Nanobody design against a bacterial PIG-L family deacetylase

The surface this nanobody covers on its target, a bacterial PIG-L family deacetylase, centres on a helix where an exposed glutamate sits beside a strip of nonpolar side chains. All structures and outcomes here come from computed predictions, not from measurements of affinity.

Target sequence: MSLTKIALKIAAPAPKIEDFERFLFIGPHPDDIEIGAGATAAKLAAAGKQVSFLICLDGRYGMENAPAGMTSEQLIGVRKEEAIASALALGVERVTFLDFCDGGFYEVGALRDAMAKAVGESGAQVIFAPDPDCASECHTDHLNVGRIAKELAFFAPFDDIMARRGAKSAPVEAIALYMTARPNRFVKTAGYLERQLAALFDCHQSQFPRGCAAGKSIELYLKLRAADFGLRTLSRSAEGFRVLGRTQMHCLPEAGL

Starting nanobody, numbered sequentially rather than by an antibody scheme: QVQLVESGGGVVQTGDSLMLSCTVSGHISNALAMGWFRQTPRKQREFVAAIFRYRDLTIYGNSVKGRFTVSRDNAKNMVYLRMNSLKPEDTAVYFCAVMLAGTFGARSSDAETYWGQGTQVTVSS

This is the structural model for those sequences.
Amino acid sequence: MSLTKIALKIAAPAPKIEDFERFLFIGPHPDDIEIGAGATAAKLAAAGKQVSFLICLDGRYGMENAPAGMTSEQLIGVRKEEAIASALALGVERVTFLDFCDGGFYEVGALRDAMAKAVGESGAQVIFAPDPDCASECHTDHLNVGRIAKELAFFAPFDDIMARRGAKSAPVEAIALYMTARPNRFVKTAGYLERQLAALFDCHQSQFPRGCAAGKSIELYLKLRAADFGLRTLSRSAEGFRVLGRTQMHCLPEAGL
Amino acid sequence: QVQLVESGGGVVQTGDSLMLSCTVSGHISNALAMGWFRQTPRKQREFVAAIFRYRDLTIYGNSVKGRFTVSRDNAKNMVYLRMNSLKPEDTAVYFCAVMLAGTFGARSSDAETYWGQGTQVTVSS
Repeated sequence: MSLTKIALKIAAPAPKIEDFERFLFIGPHPDDIEIGAGATAAKLAAAGKQVSFLICLDGRYGMENAPAGMTSEQLIGVRKEEAIASALALGVERVTFLDFCDGGFYEVGALRDAMAKAVGESGAQVIFAPDPDCASECHTDHLNVGRIAKELAFFAPFDDIMARRGAKSAPVEAIALYMTARPNRFVKTAGYLERQLAALFDCHQSQFPRGCAAGKSIELYLKLRAADFGLRTLSRSAEGFRVLGRTQMHCLPEAGL
Repeated sequence: QVQLVESGGGVVQTGDSLMLSCTVSGHISNALAMGWFRQTPRKQREFVAAIFRYRDLTIYGNSVKGRFTVSRDNAKNMVYLRMNSLKPEDTAVYFCAVMLAGTFGARSSDAETYWGQGTQVTVSS
């Protein structure tokens, strides 16, 4: 680690997620927030924080485990109901859907403008989004949503820039990137992992019907990640994020290491 | 115009059971969810239970899970809350809610969630 990076960690550390009051969790598709940050969302909601979900794409092509005979159009409505049920199970009562077509069938500028409006309406201090710099991530919707969320985290406090996107400004202080290979902040989630798993598997049954292989694989993965991050934080379980505060979002290469 | 009327509230003792009913009038066949919230003095409104249109999926708040059951009768346009093993902590005004789209919210902003006027449940020790 360079001397510059060590000095930066001391002088301008990444903010602590739990020090804030208003949170917007941004998911590409229904279930993505729960997978990446569900235990943290439940913990923040239980602490009386303002927690909102934004779900950008409709997930209509998630047909692999969907009930026989269900069309992609019918799945849109089903996945909205599942997402609302899952959010409620986590203690989250605000869920917004942008209704863009799953799979990248949209103009990226239109998605950006819709996301900007939702960020402005949320008044969020912290945005959660998938890490667009995860080298293994190949899904265009995850990459697009993550990239736009990073841009918006920086621009959200700028009244004039947000107004050009048709949006109010929002007092964003940090972005927390989930599904990252490079976490720099952890939230202890003891007592909330079970709520995360229940929300995911009791509610999102069109994607994870009881006993399906995909559900078993994701459950094992989430338990393993939670235990690994728990060891790093001397707790039974934790979730990890890549957090950028305002100082770290622009013209500071060592913040990206 | 959607209207919700709760009934079945009252005073009961610790350990008792009680069933709340909510009659829903208006055009609600497209409701995504029907459910119950409760309000205690000096606390924000708390989610209790909901039943969803697809597969009658039921979701419960942590404090009531295992003790309360939500159900509905579509032919009668009714939603029910059976409350078992009542505790003094369950004392609250219970509100019926119907969601057509969007969010369930403790900060009823509205256009998409309809609320009843509430019914009092008091659990004596």

At the start, binder F52 and I59 in CDR2 together cover target I84, A85, L88 and A89, while binder R53 and Y54 engage target E81. Every change below is made in the binder, and each variant is compared with the incumbent, the best design so far.

1. R to S at position 55, in CDR2, is expected to reduce affinity sharply. The arginine hydrogen-bonds to target Q205 and lies against it, whereas the serine bonds to target E81. Binder R53 also loses its salt bridge to that glutamate, and binder F52 comes off target L88. The new bonds apparently do not repay these losses, and the starting design remains the incumbent.

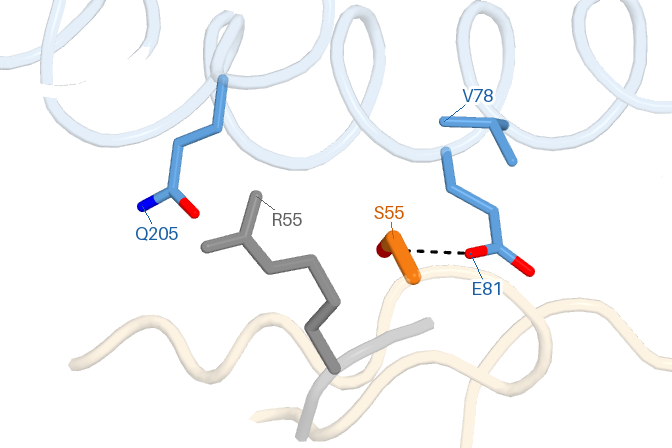
R to S at position 55 near target V78, E81 and Q205, with the old side chain gray, the new one orange and target residues blue. Dashes in these pictures mark polar contacts in a single prediction; the discussion ignores those that don't recur across predictions.

2. This variant combines R to H at position 53, Y to R at 54 and R to S at 55 in CDR2 with M to I at 99 in CDR3. Computed binding goes up. Binder R54 keeps the backbone hydrogen bond to target E81 and rests on target G77, and binder S55 bonds to the same glutamate. Binder H53 and I99 only graze the surface, while binder G102 gains a backbone bond to target V95. Since the serine is unfavorable alone, its context seems to matter, though no single change can take the credit. All four are carried forward.

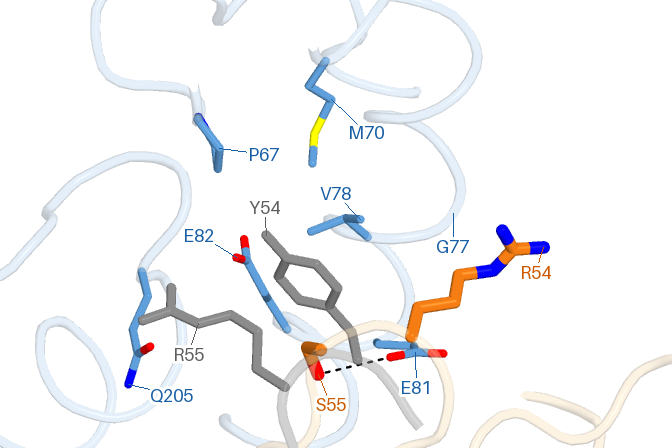
Y to R at position 54 and R to S at 55, with target G77, V78, E81 and Q205.

3. L to T at position 57 in CDR2, with G to V at 102, F to Q at 104 and A to K at 106 in CDR3, is predicted to destabilize the complex greatly. In the incumbent, binder L57 lies against target E82, C203 and Q205, and binder F104 covers target I84, L88 and E93. The pose shifts, and none of the new residues keeps a steady contact. Lost nonpolar packing may contribute. The changes are dropped.

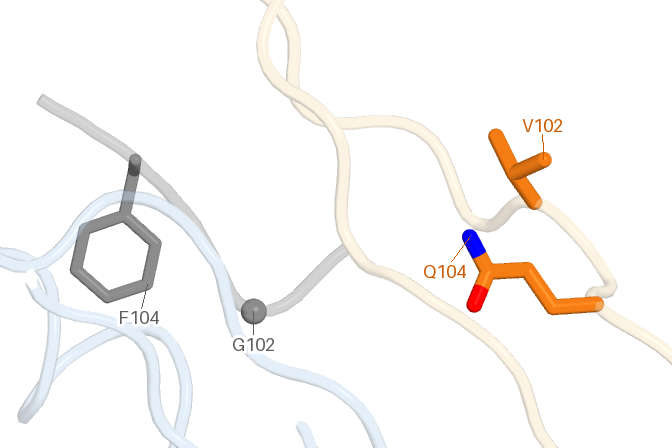
F to Q at position 104 and G to V at 102, with the old binder laid onto the new pose.

4. With F to L at position 52, computed binding goes down. The ring spans target E81, I84 and A85, but leucine misses the isoleucine. The binder shifts and loses the backbone bond from its G102 to target V95. A broad ring probably seats CDR2 better on this helix, and phenylalanine stays.

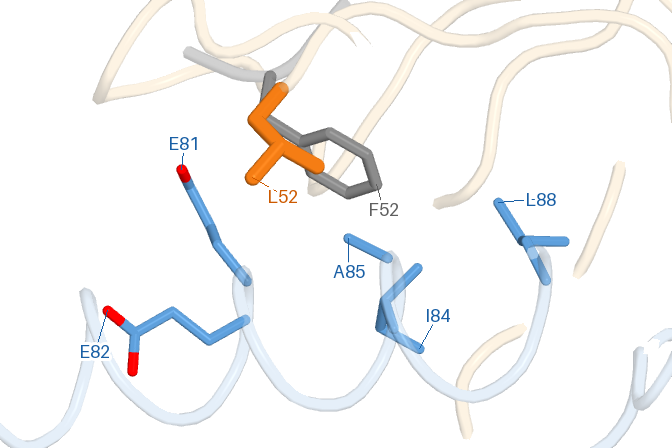
F to L at position 52, with target E81, I84, A85 and L88.

5. L to V at position 57 is expected to reduce affinity by a large margin. Valine holds none of leucine's contacts with target E82, C203 and Q205, and in the shifted pose binder I59 leaves target L88. Both side chains are nonpolar, so reach and shape are the likely difference. The incumbent keeps leucine.

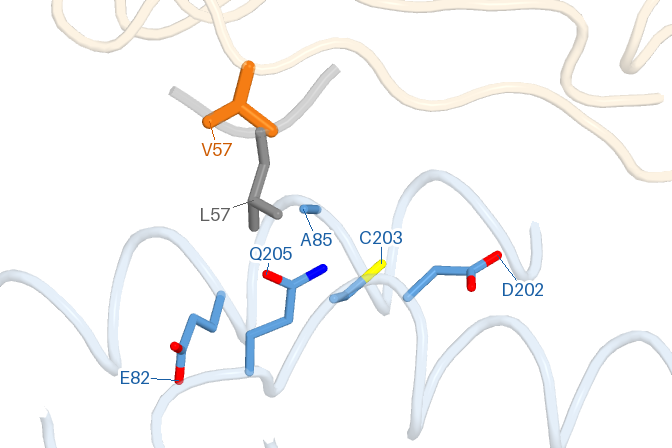
L to V at position 57, with target E82, A85, C203 and Q205.

6. Two CDR3 changes, I to L at position 99 and A to V at 111, are predicted to stabilize the complex. Binder L99 remains marginal to the interface. Binder V111, where alanine had no lasting contact, sits against target I84 and pairs backbone to backbone with target V95, a strand residue previously held by binder G102. As the pose shifts, binder F104 leaves the helix, and framework F37 and R45 reach target E93. The contacts point to the valine, but the two changes are not tested apart. Both enter the incumbent.

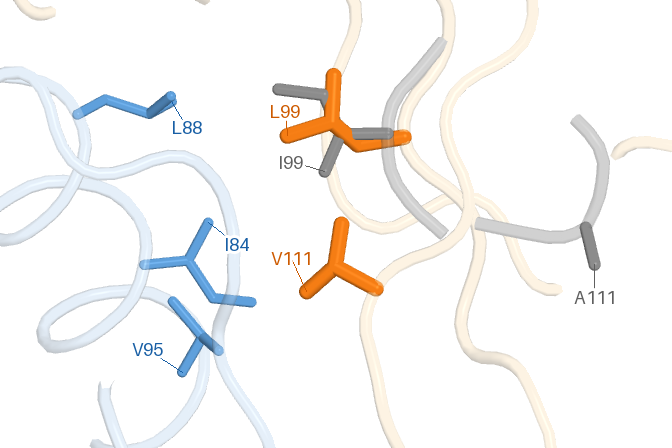
A to V at position 111 and I to L at 99, with target I84, L88 and V95 and the old binder laid onto the new pose.

7. S to G at position 55 and S to A at 108 send computed binding steeply down. Each removes a hydroxyl. Binder G55 loses the hydrogen bonds to target E81, and binder A108 still touches target L98 but no longer bonds to its backbone. Either loss could be responsible, and both serines are retained.

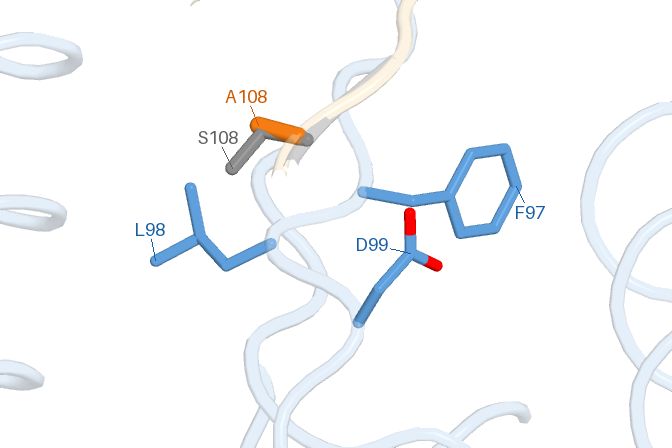
S to A at position 108, with target F97, L98 and D99.

8. G to D at position 105, in CDR3, is expected to reduce affinity. Glycine only brushes target K117, while aspartate forms a salt bridge with target R94. However, the pose moves, breaking the bridge from binder R45 to target E93 and lifting binder F104 off target T96. The new charge pair seems to cost more elsewhere than it supplies, and it is not kept.

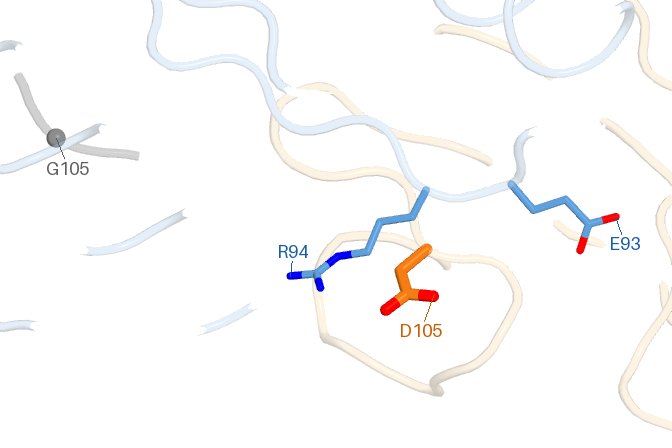
G to D at position 105, with target E93 and R94 and the old binder laid onto the new pose.

9. R to L at position 107, in CDR3, is predicted to destabilize the complex severely. Arginine lies against target F100, whereas leucine merely skims target K117. Nearby, binder S108 loses its bond to target L98 and binder D110 leaves target T96. Arginine's long chain and flat, charged tip suit an aromatic partner and may hold this stretch of loop in place. The incumbent stands.

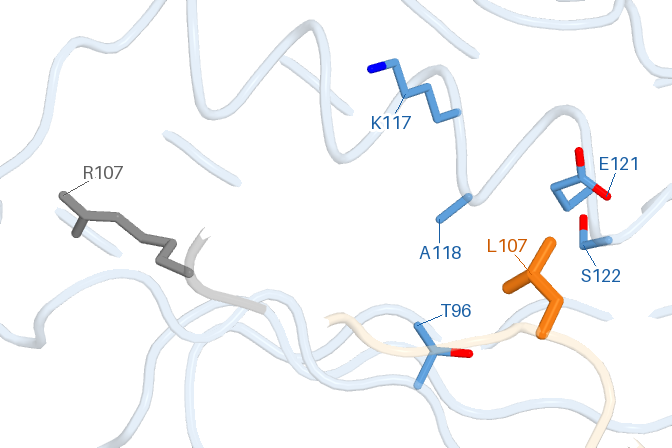
R to L at position 107, with target T96, K117, A118 and E121 and the old binder laid onto the new pose.

10. With R to P at position 107, computed binding goes far down. Proline gives up target F100 for a faint contact with target R94. The pose shifts, taking binder F104 off target T96 and K117. Proline may constrain the loop, but the loss it shares with leucine, the contact with target F100, is the simpler explanation. Arginine stays.

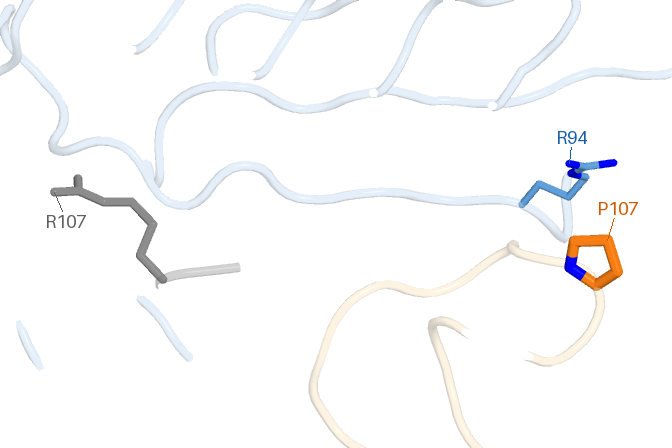
R to P at position 107, with target R94 and the old binder laid onto the new pose.

11. S to T at position 55 is expected to enhance affinity. Threonine preserves serine's hydrogen bonds to target E81 and adds packing against target V78 and E81. Its extra methyl group plausibly fills space along the helix, outweighing the loss of contacts from binder L32 to target I84 and from binder R45 to target E93. This variant becomes the incumbent.

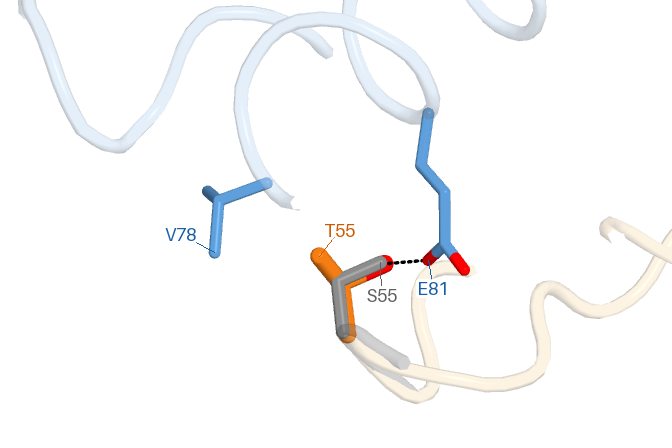
S to T at position 55, with target V78 and E81.

12. L to F at position 32, R to N at 54, L to F at 57 and L to K at 99, spread over all three CDRs, are predicted to destabilize the complex greatly. In the incumbent, binder R54 lies along target G77, V78 and E81, binder L57 meets target A85 and C203, and the other two positions make only light contact. The variant has no reliable modelled placement, so contacts cannot identify the cause. It is discarded.

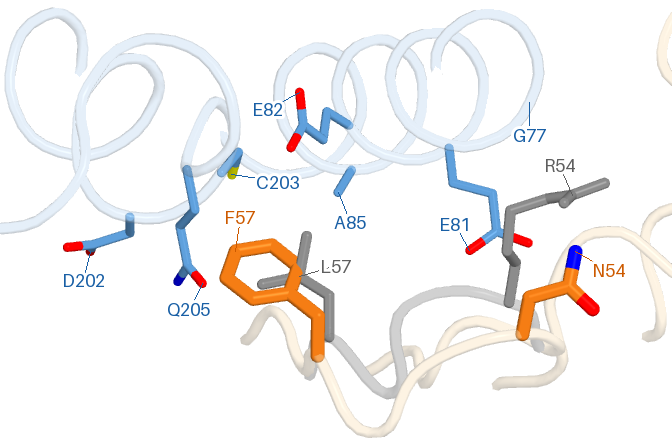
L to F at position 57 and R to N at 54, laid onto the earlier design's pose, with target G77, E81, A85 and C203.

13. F to Y at position 52 brings computed binding down sharply. Phenylalanine rests on target E81, I84 and A85, but with tyrosine no dependable pose emerges. The added hydroxyl may lack room or a bonding partner against the helix, although there are no new contacts to confirm this. The incumbent is unchanged.

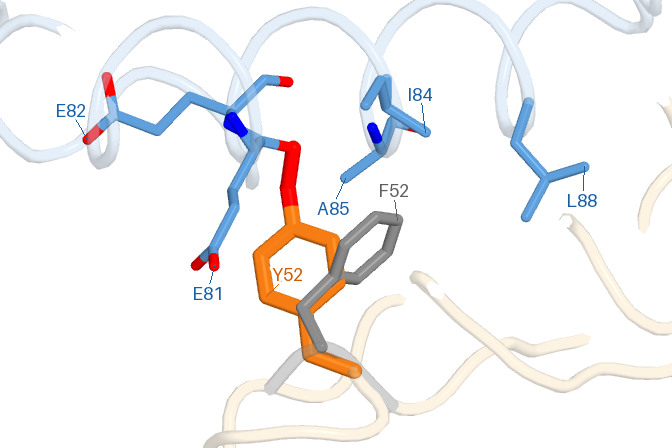
F to Y at position 52, with target E81, I84, A85 and L88.

14. F to L at position 52, L to V at 57, S to D at 108 and S to R at 109 are together expected to reduce affinity greatly. The smaller CDR2 residues let go of target I84 and C203, and binder T55 loses its hold on target E81. In CDR3, the serines' hydrogen bonds to target K80, F97, L98 and D99 disappear. Both loops lose contacts, so the cost is probably shared, and nothing is carried forward.

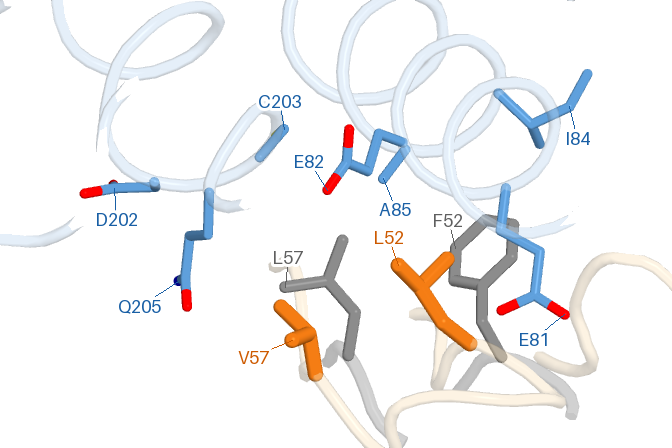
F to L at position 52 and L to V at 57, with target E81, I84, A85, C203 and Q205.

15. S to R at position 109, on its own, is predicted to destabilize the complex. The backbone pairing with target F97 survives, but the hydrogen bonds to target K80 and D99 do not, and binder F104 comes away from target T96, K117 and A118. A small hydroxyl appears to fit between the lysine and aspartate better than a bulky cation does. Serine is retained.

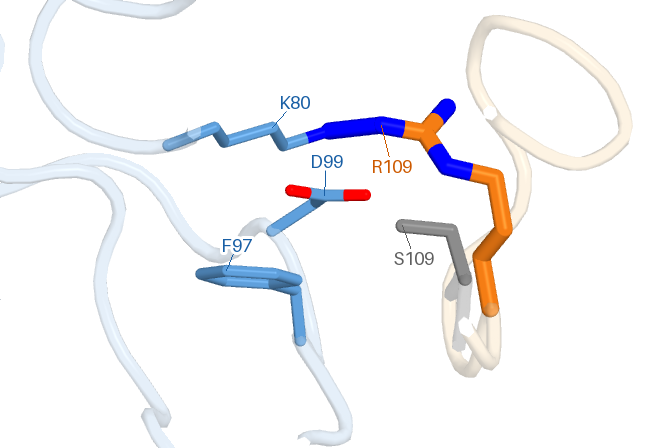
S to R at position 109, with target K80, F97 and D99.

16. With R to S at position 54, L to Y at 57, R to Q at 107 and S to K at 109, computed binding goes down steeply. The replaced residues contact, among others, target E81, C203, F100 and D99, respectively. The variant cannot be placed with confidence, which leaves the part played by each change unknown. None is kept.

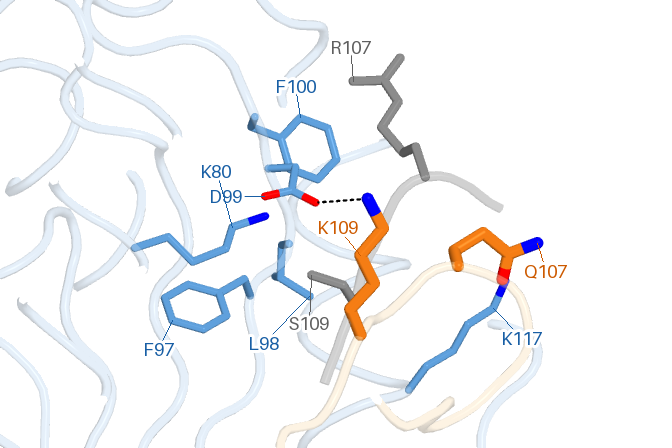
S to K at position 109 and R to Q at 107, with target K80, F97, D99 and F100.

The best design overall is variant 11, which accumulates the changes of variants 2, 6 and 11. It differs from the start by binder H53, R54, T55, L99 and V111. Its interface is predicted with confidence, and its computed binding is far above that of the starting nanobody.

Final sequence: QVQLVESGGGVVQTGDSLMLSCTVSGHISNALAMGWFRQTPRKQREFVAAIFHRTDLTIYGNSVKGRFTVSRDNAKNMVYLRMNSLKPEDTAVYFCAVLLAGTFGARSSDVETYWGQGTQVTVSS

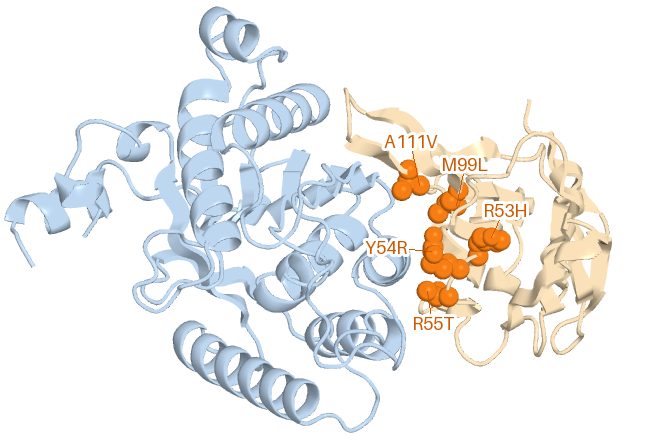
The whole final complex, with the target pale blue, the binder pale orange and side chains that differ from the start as orange spheres.

On the target helix, the predictions favor a closely fitted CDR2. Binder position 52 prefers phenylalanine over target I84 and A85, and position 57 prefers leucine, long enough to reach target C203. Threonine at binder 55 offers both hydrogen bonding and packing at target E81, alongside binder R54, whose own contribution is not isolated. Framework F37 and F47 add aromatic contacts with target E93 and L88.

Along the target's strand and the loop after it, the predictions favor a CDR3 that pairs its backbone with target V95 and F97. It carries valine at binder 111 against target I84, small hydroxyl side chains at 108 and 109, and arginine at 107 against target F100, while binder F104 spans target T96, K117 and A118.

The predictions disfavor leucine or tyrosine at binder 52, a shorter side chain at 57, aspartate at 105, leucine or proline at 107, and a long basic residue at 109. They also suggest that a new hydrogen bond or salt bridge has to be weighed against the contacts it displaces.